# A helical minibinder against an antitoxin toxin-binding domain

A tyrosine lies among the helices of this site, offering both an aromatic face and a hydrogen-bonding hydroxyl. It belongs to our target, the antitoxin Xre/MbcA/ParS-like toxin-binding domain-containing protein from Gammaproteobacteria.

Target sequence: MKNKSTRAISGVSHAAVCKVAVKLFFAISDEWELTDVQKCTLAGVSTRSTLHNWKRKVEGGDDVALSKDALERLSYISGIYKGVQGLYSSPKQWKEWVKKPNRDFAGKSALDRMLCGRVIDLADVRRYIDAWRGDVYI

Starting minibinder, 70 residues: MSPMERMGDRIEASIYYIGRNRFAALGAEFDPNDPPPDDSSDALQEAWAGYEDEMDDWREAHRLYLADLQ

The binder meets the target with two helices. Each design mutates the current lead, initially this starting sequence. All structures and outcomes here are computed, so treat them as plausible predictions that no experiment has checked.

## Arg20→Trp

Arg20, on the binder's first helix, hydrogen-bonds to target Gln85. Tryptophan here is predicted to be a large regression from the current lead. The indole reaches target Trp94, but that apparently cannot repay the lost hydrogen bond and the looser packing around binder Ser14.

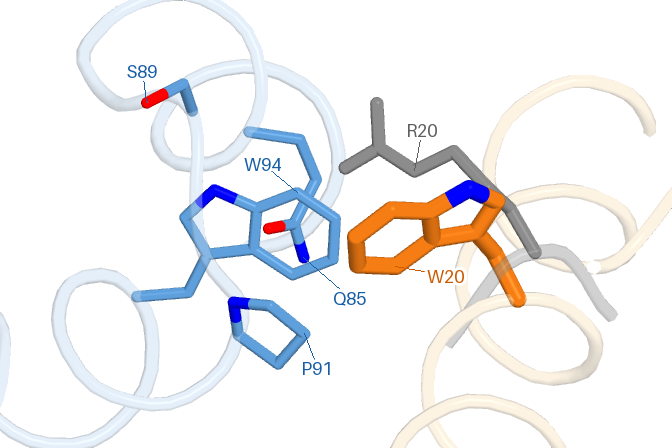
Arg20→Trp near target Gln85 and Trp94, with the old side chain gray, the new one orange and target residues blue. Only one of the repeated predictions is pictured each time, with dashes for its possible hydrogen bonds; the text follows the consensus of the predictions, so the two can differ.

## Arg10→Thr + Asp57→Trp

Binder Arg10 hydrogen-bonds to target Ser75 and lies against Ser78 and Gly79, near Arg126; Asp57, on the second helix, pairs with target Lys23. With both mutations, the target is expected to find a much looser partner. The binder shifts, Thr10 retains only Ser78, and Trp57 settles on target Ala16, Lys19 and Val20. Either lost polar interaction could be responsible.

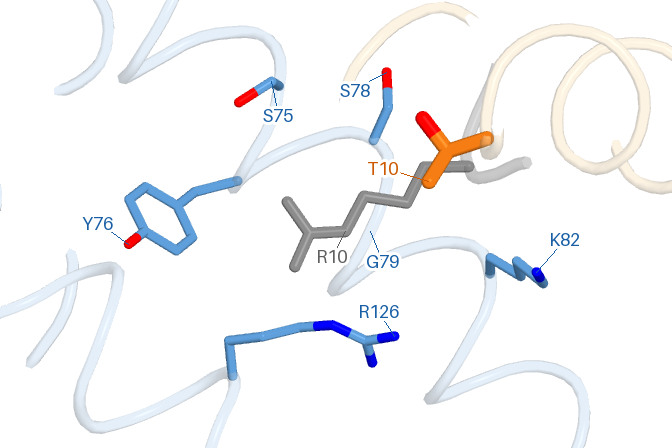
Arg10→Thr beside target Ser75, Ser78, Gly79 and Arg126.

## Ala61→Gln

Ala61, on the second helix, nestles against target Ala16 and Val17. The glutamine variant's affinity is estimated to be far below the current lead's. The binder can no longer be placed reliably, perhaps because a long polar side chain fits poorly against this close, nonpolar surface.

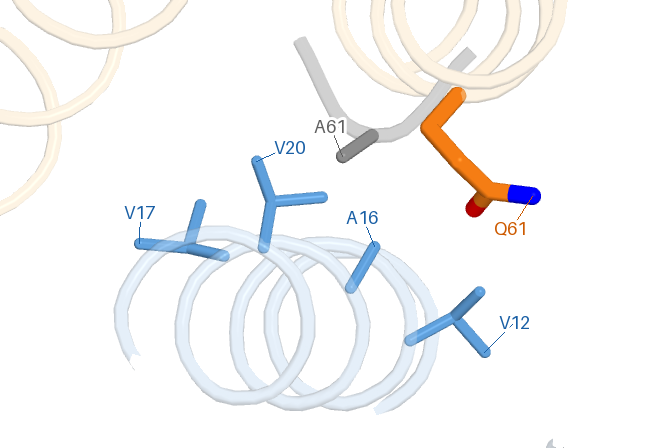
Ala61→Gln with target Val12, Ala16, Val17 and Val20.

## Met4→Ile + Asp68→Leu

Binder Met4 touches target Val17, while Asp68, near the binder's C-terminus, touches target Ser10 and hydrogen-bonds to Ser13. The modelled interface after both mutations is far less stable. No dependable pose emerges. Leucine cannot make that hydrogen bond, though the branched isoleucine may also contribute.

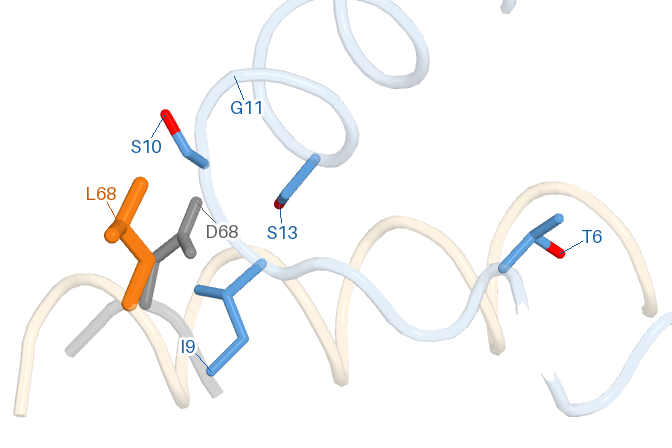
Asp68→Leu near target Ile9, Ser10 and Ser13.

## Asp68→Asn

Here the same aspartate, beside target Ser10 and Ser13, becomes its amide. Once asparagine is introduced, the predicted interaction weakens sharply. Asn68 keeps both contacts and adds a hydrogen bond to the backbone of target Ile9, so contacts do not explain the drop. The negative charge may matter.

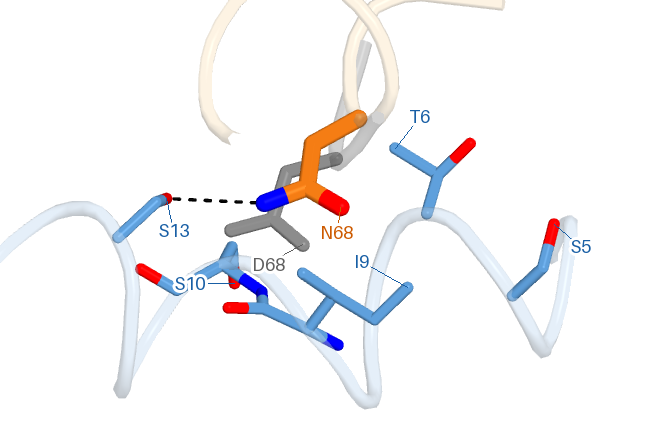
Asp68→Asn with target Ile9, Ser10 and Ser13.

## Ala13→Gln

Ala13, on the first helix, rests against target Lys82. Glutamine is computed to be a major step back from the current lead. It still touches Lys82, but binder Arg20 loses its hydrogen bond to target Gln85. Extra bulk may disturb the fit, although so small a change hardly explains the penalty.

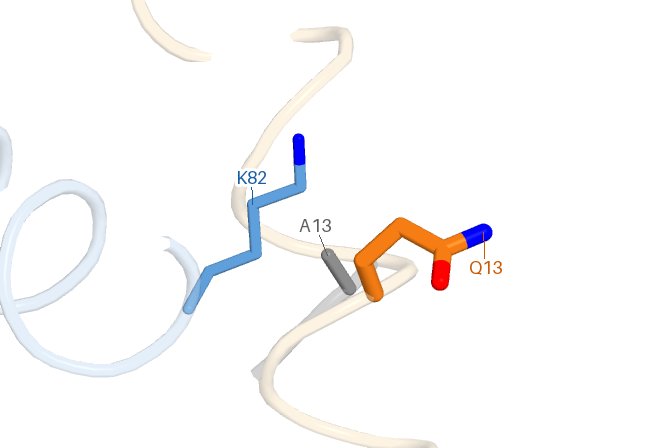
Ala13→Gln beside target Lys82.

## Asn21→Val + Asp68→Phe

Binder Asn21 hydrogen-bonds to target Tyr81, the site's tyrosine, and touches Trp94; binder Asp68 bonds to target Ser13. Making both hydrophobic is predicted to give the target a far looser partner. Its placement becomes uncertain. Neither new side chain can hydrogen-bond, a likely cost that we cannot apportion between them.

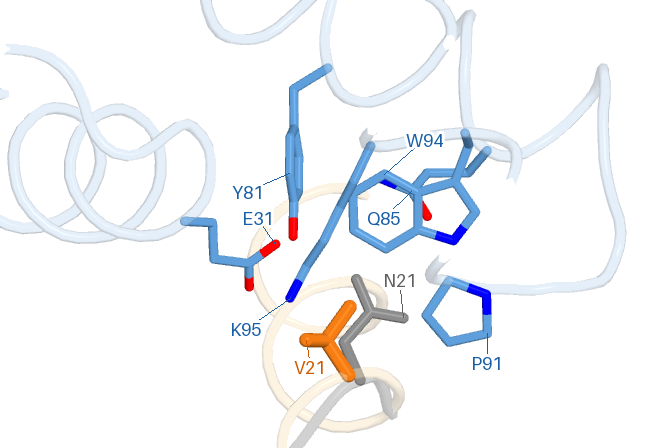
Asn21→Val laid onto the earlier design's pose, near target Glu31, Tyr81 and Trp94.

## Tyr17→Phe + Ile18→Ala

On the first helix, Tyr17 covers target Tyr81, Lys82 and Gln85, and Ile18 meets target Ala27 and Tyr81. This variant's estimated affinity is lower than the current lead's. The binder adopts another pose, with neither new residue in steady contact. Trimming both probably removes support around Tyr81.

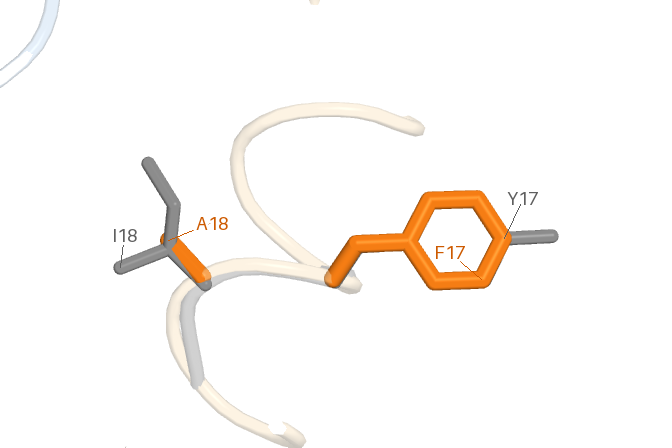
Tyr17→Phe + Ile18→Ala, with the old binder laid onto the new pose and no target residue close enough to draw.

## Ser14→Phe

Binder Ser14 tucks against target Leu24 and Tyr81 and hydrogen-bonds to the backbone of Ser78. With phenylalanine, the interface is predicted to be much less stable. No convincing pose remains, which suggests that the ring overfills a space suited to serine.

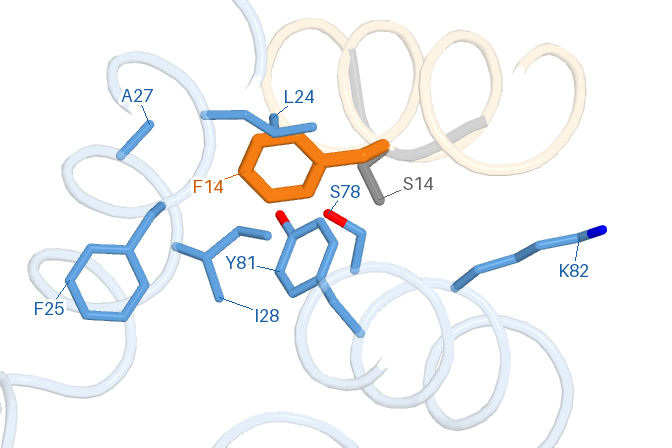
Ser14→Phe laid onto the earlier design's pose, among target Leu24, Ser78 and Tyr81.

## Ile18→Thr + Asp57→Lys

Binder Ile18 contacts target Ala27 and Tyr81, and binder Asp57 forms a salt bridge with target Lys23. Once both are mutated, the computed interaction weakens greatly. In the altered pose Thr18 has no steady partner and Lys57 touches target Val12. Lost hydrophobic packing and repulsion from Lys23 are both plausible causes.

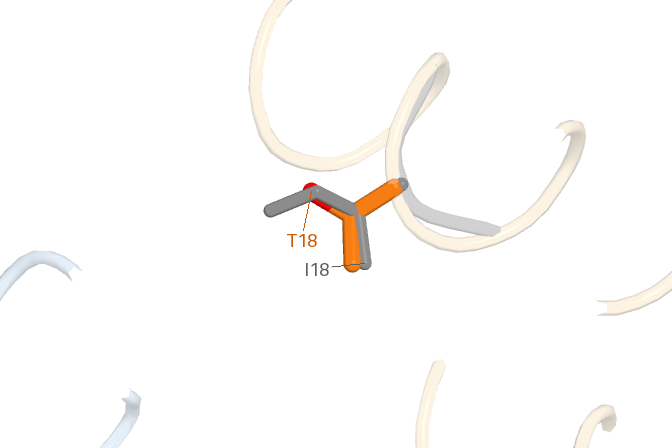
Ile18→Thr, with the old binder laid onto the new pose and no target residue within drawing range.

## Ser14→Asp + Tyr17→Asp

Binder Ser14 and Tyr17, a helical turn apart, both touch target Tyr81. The double aspartate design is a large predicted regression. The binder docks differently, and neither carboxylate holds a contact. Burying charge at position 14 and removing the ring at 17 are both likely to be costly.

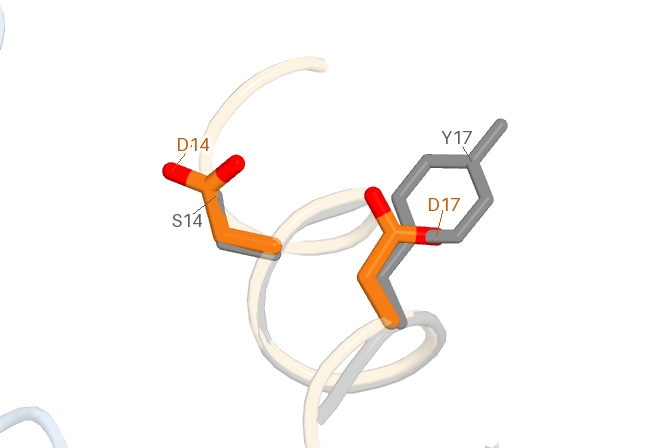
Ser14→Asp + Tyr17→Asp, with the old binder laid onto the new pose and no target residue near enough to show.

## Arg22→Leu

Arg22, on the first helix, only grazes target Ala27. If leucine replaces it, the target is expected to find a much looser partner. Leu22 makes no lasting contact, and the interface offers no clear explanation for so large an effect.

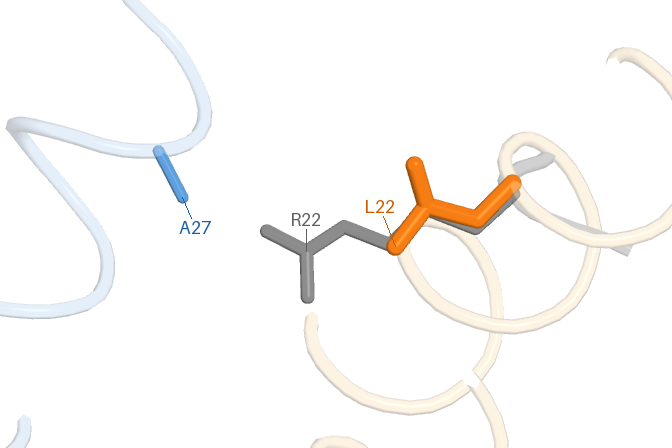
Arg22→Leu near target Ala27.

## Met7→Phe + Arg10→Asp

Binder Met7 lies on target Leu71 and Ser75, while binder Arg10 bonds to Ser75 close to the like charge of target Arg126. This variant's affinity is estimated to be higher, and it becomes the current lead, carrying both mutations forward.

Phe7 keeps methionine's partners. Asp10 stays against target Ser78 and Gly79 and forms salt bridges with Lys82 and Arg126. Farther along, binder Ile18 gains target Ile28, and binder Asn21 gains target Glu31. Turning repulsion into attraction is an appealing explanation, but this design does not separate the two mutations.

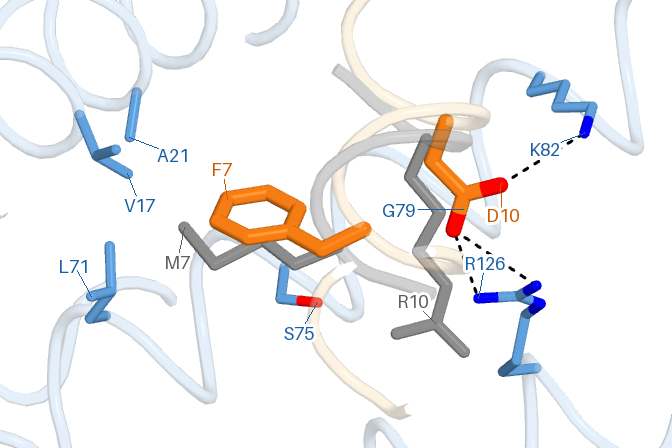
Met7→Phe + Arg10→Asp with target Leu71, Ser75, Lys82 and Arg126.

## Asp10→Asn + Ala24→Val

Binder Asp10 now bridges target Lys82 and Arg126, whereas binder Ala24 has no regular partner. The modelled interface after these mutations is less stable. Asn10 keeps its packing but loses both salt bridges, while Val24 reaches target Pro91 and binder Phe7 gains hydrophobic contacts. This points to the charge at position 10, though valine could share the blame.

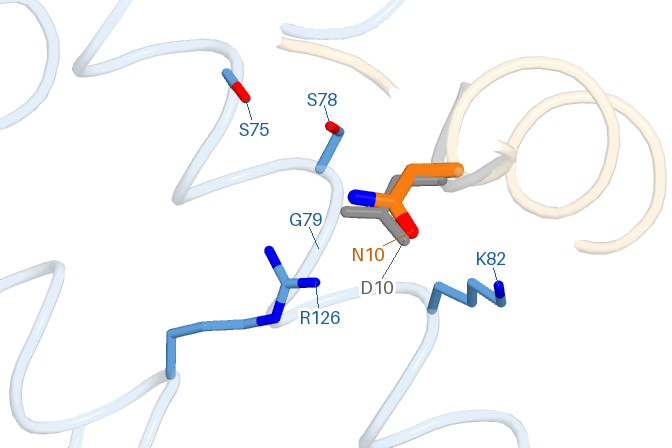
Asp10→Asn beside target Ser78, Gly79, Lys82 and Arg126.

## Tyr17→Phe + Asp68→Glu

Binder Tyr17 lies over target Tyr81, Lys82 and Gln85; binder Asp68 now touches target Ile9 and bonds to Ser13 and the Ser10 backbone. With both mutations, the predicted interaction persists about unchanged, and neither is kept. Phe17 retains Tyr81 and Gln85, and Glu68 concentrates its hydrogen bonds on Ser13. A ring and an acid seem sufficient here, unless opposing effects cancel.

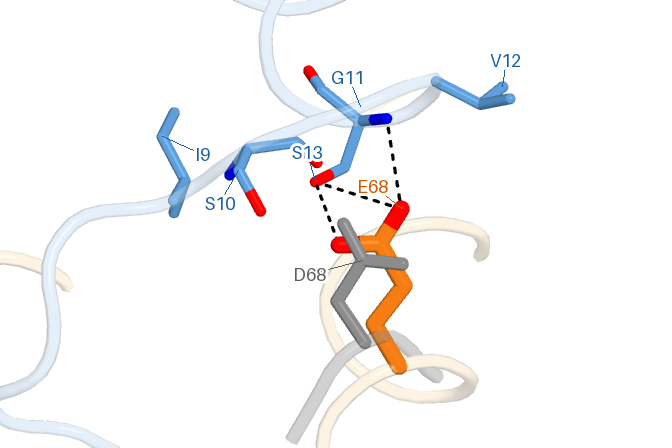
Asp68→Glu with target Ile9, Ser10 and Ser13.

## Ile18→Val

Binder Ile18 touches target Ala27, Ile28 and Tyr81. Valine brings no real predicted change, so the current lead keeps isoleucine. Val18 gives up only Ile28, while binder Ile15 picks up target Leu24. The extra carbon appears dispensable or easily compensated.

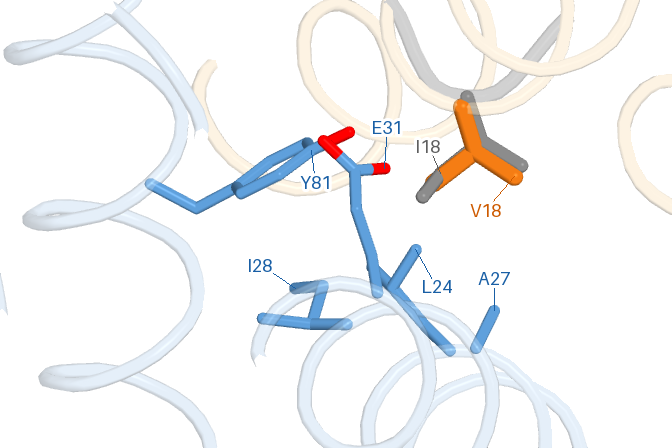
Ile18→Val among target Leu24, Ala27, Ile28 and Tyr81.

## Glu54→Met

Glu54, on the second helix, leans on target Lys23 without forming a salt bridge in the current lead. With methionine, the target is predicted to find a tighter partner, and this design becomes the current lead.

Met54 spans target Lys23, Leu24 and Ala27. Binder Asp53 now pairs with Lys23, and binder Ile11 and Ile15 gain target Val20 and Leu24, respectively. A flexible nonpolar chain probably suits this greasy patch, leaving neighboring acids to satisfy the lysine.

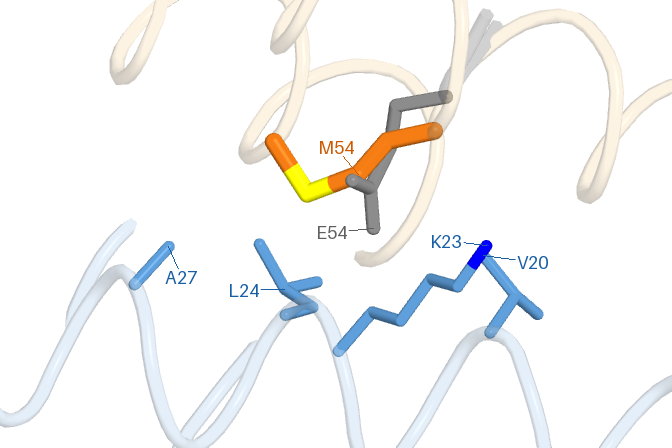
Glu54→Met with target Val20, Lys23, Leu24 and Ala27.

## Ile18→Tyr + Ala61→Leu

Binder Ile18 sits against target Ala27, Ile28 and Tyr81, and binder Ala61 against target Ala16 and Val17. With both enlarged, the estimated affinity falls far below the current lead's. Tyr18 keeps Ala27 and makes a backbone hydrogen bond to Tyr81, and Leu61 adds target Ser13. However, binder Ile11 loses target Leu24 and binder Trp58 loses target Val20, as though one or both larger residues wedge the core apart.

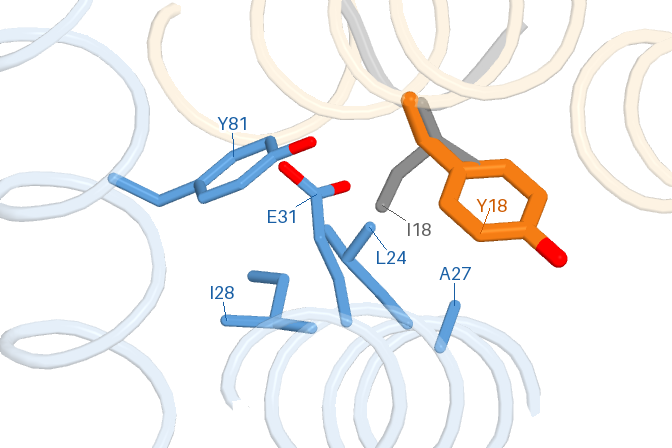
Ile18→Tyr near target Ala27, Ile28 and Tyr81.

## What this target wants from a binder

The best design overall carries Met7→Phe + Arg10→Asp + Glu54→Met. It is predicted to bind far better than the start, with a confidently modelled interface.

Final sequence: MSPMERFGDDIEASIYYIGRNRFAALGAEFDPNDPPPDDSSDALQEAWAGYEDMMDDWREAHRLYLADLQ

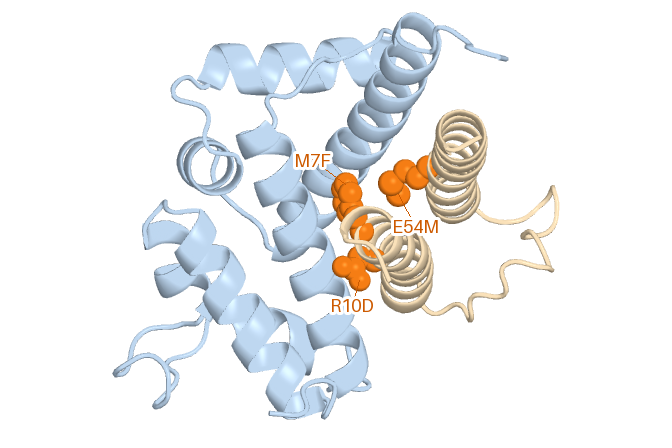
The final complex, with the target pale blue, the binder pale orange and side chains that differ from the start as orange spheres.

On the binder's first helix, the predictions favor an acid at position 10, facing target Lys82 and Arg126, alongside a hydrophobic residue at 7 over target Leu71. Binder Ile11 and Ile15 cover target Leu24. Around target Tyr81 and Lys82, the preference is for small residues at 13 and 14, an aromatic ring at 17, isoleucine or valine at 18, and probably a hydrogen-bonding side chain at 21.

On the second helix, they favor methionine at 54, with acids at 53 and 57 pairing with target Lys23. Binder Trp58 rests on target Val20, alanine suits position 61, and a carboxylate at 68 meets target Ser13.

The predictions argue against adding bulk at 13, 14 or 61 and against removing the acids at 10, 57 or 68, although the evidence at 10 and 57 comes from paired mutations. They also favor leaving binder Arg20 and Arg22 alone, even though neither holds a steady contact in the final interface.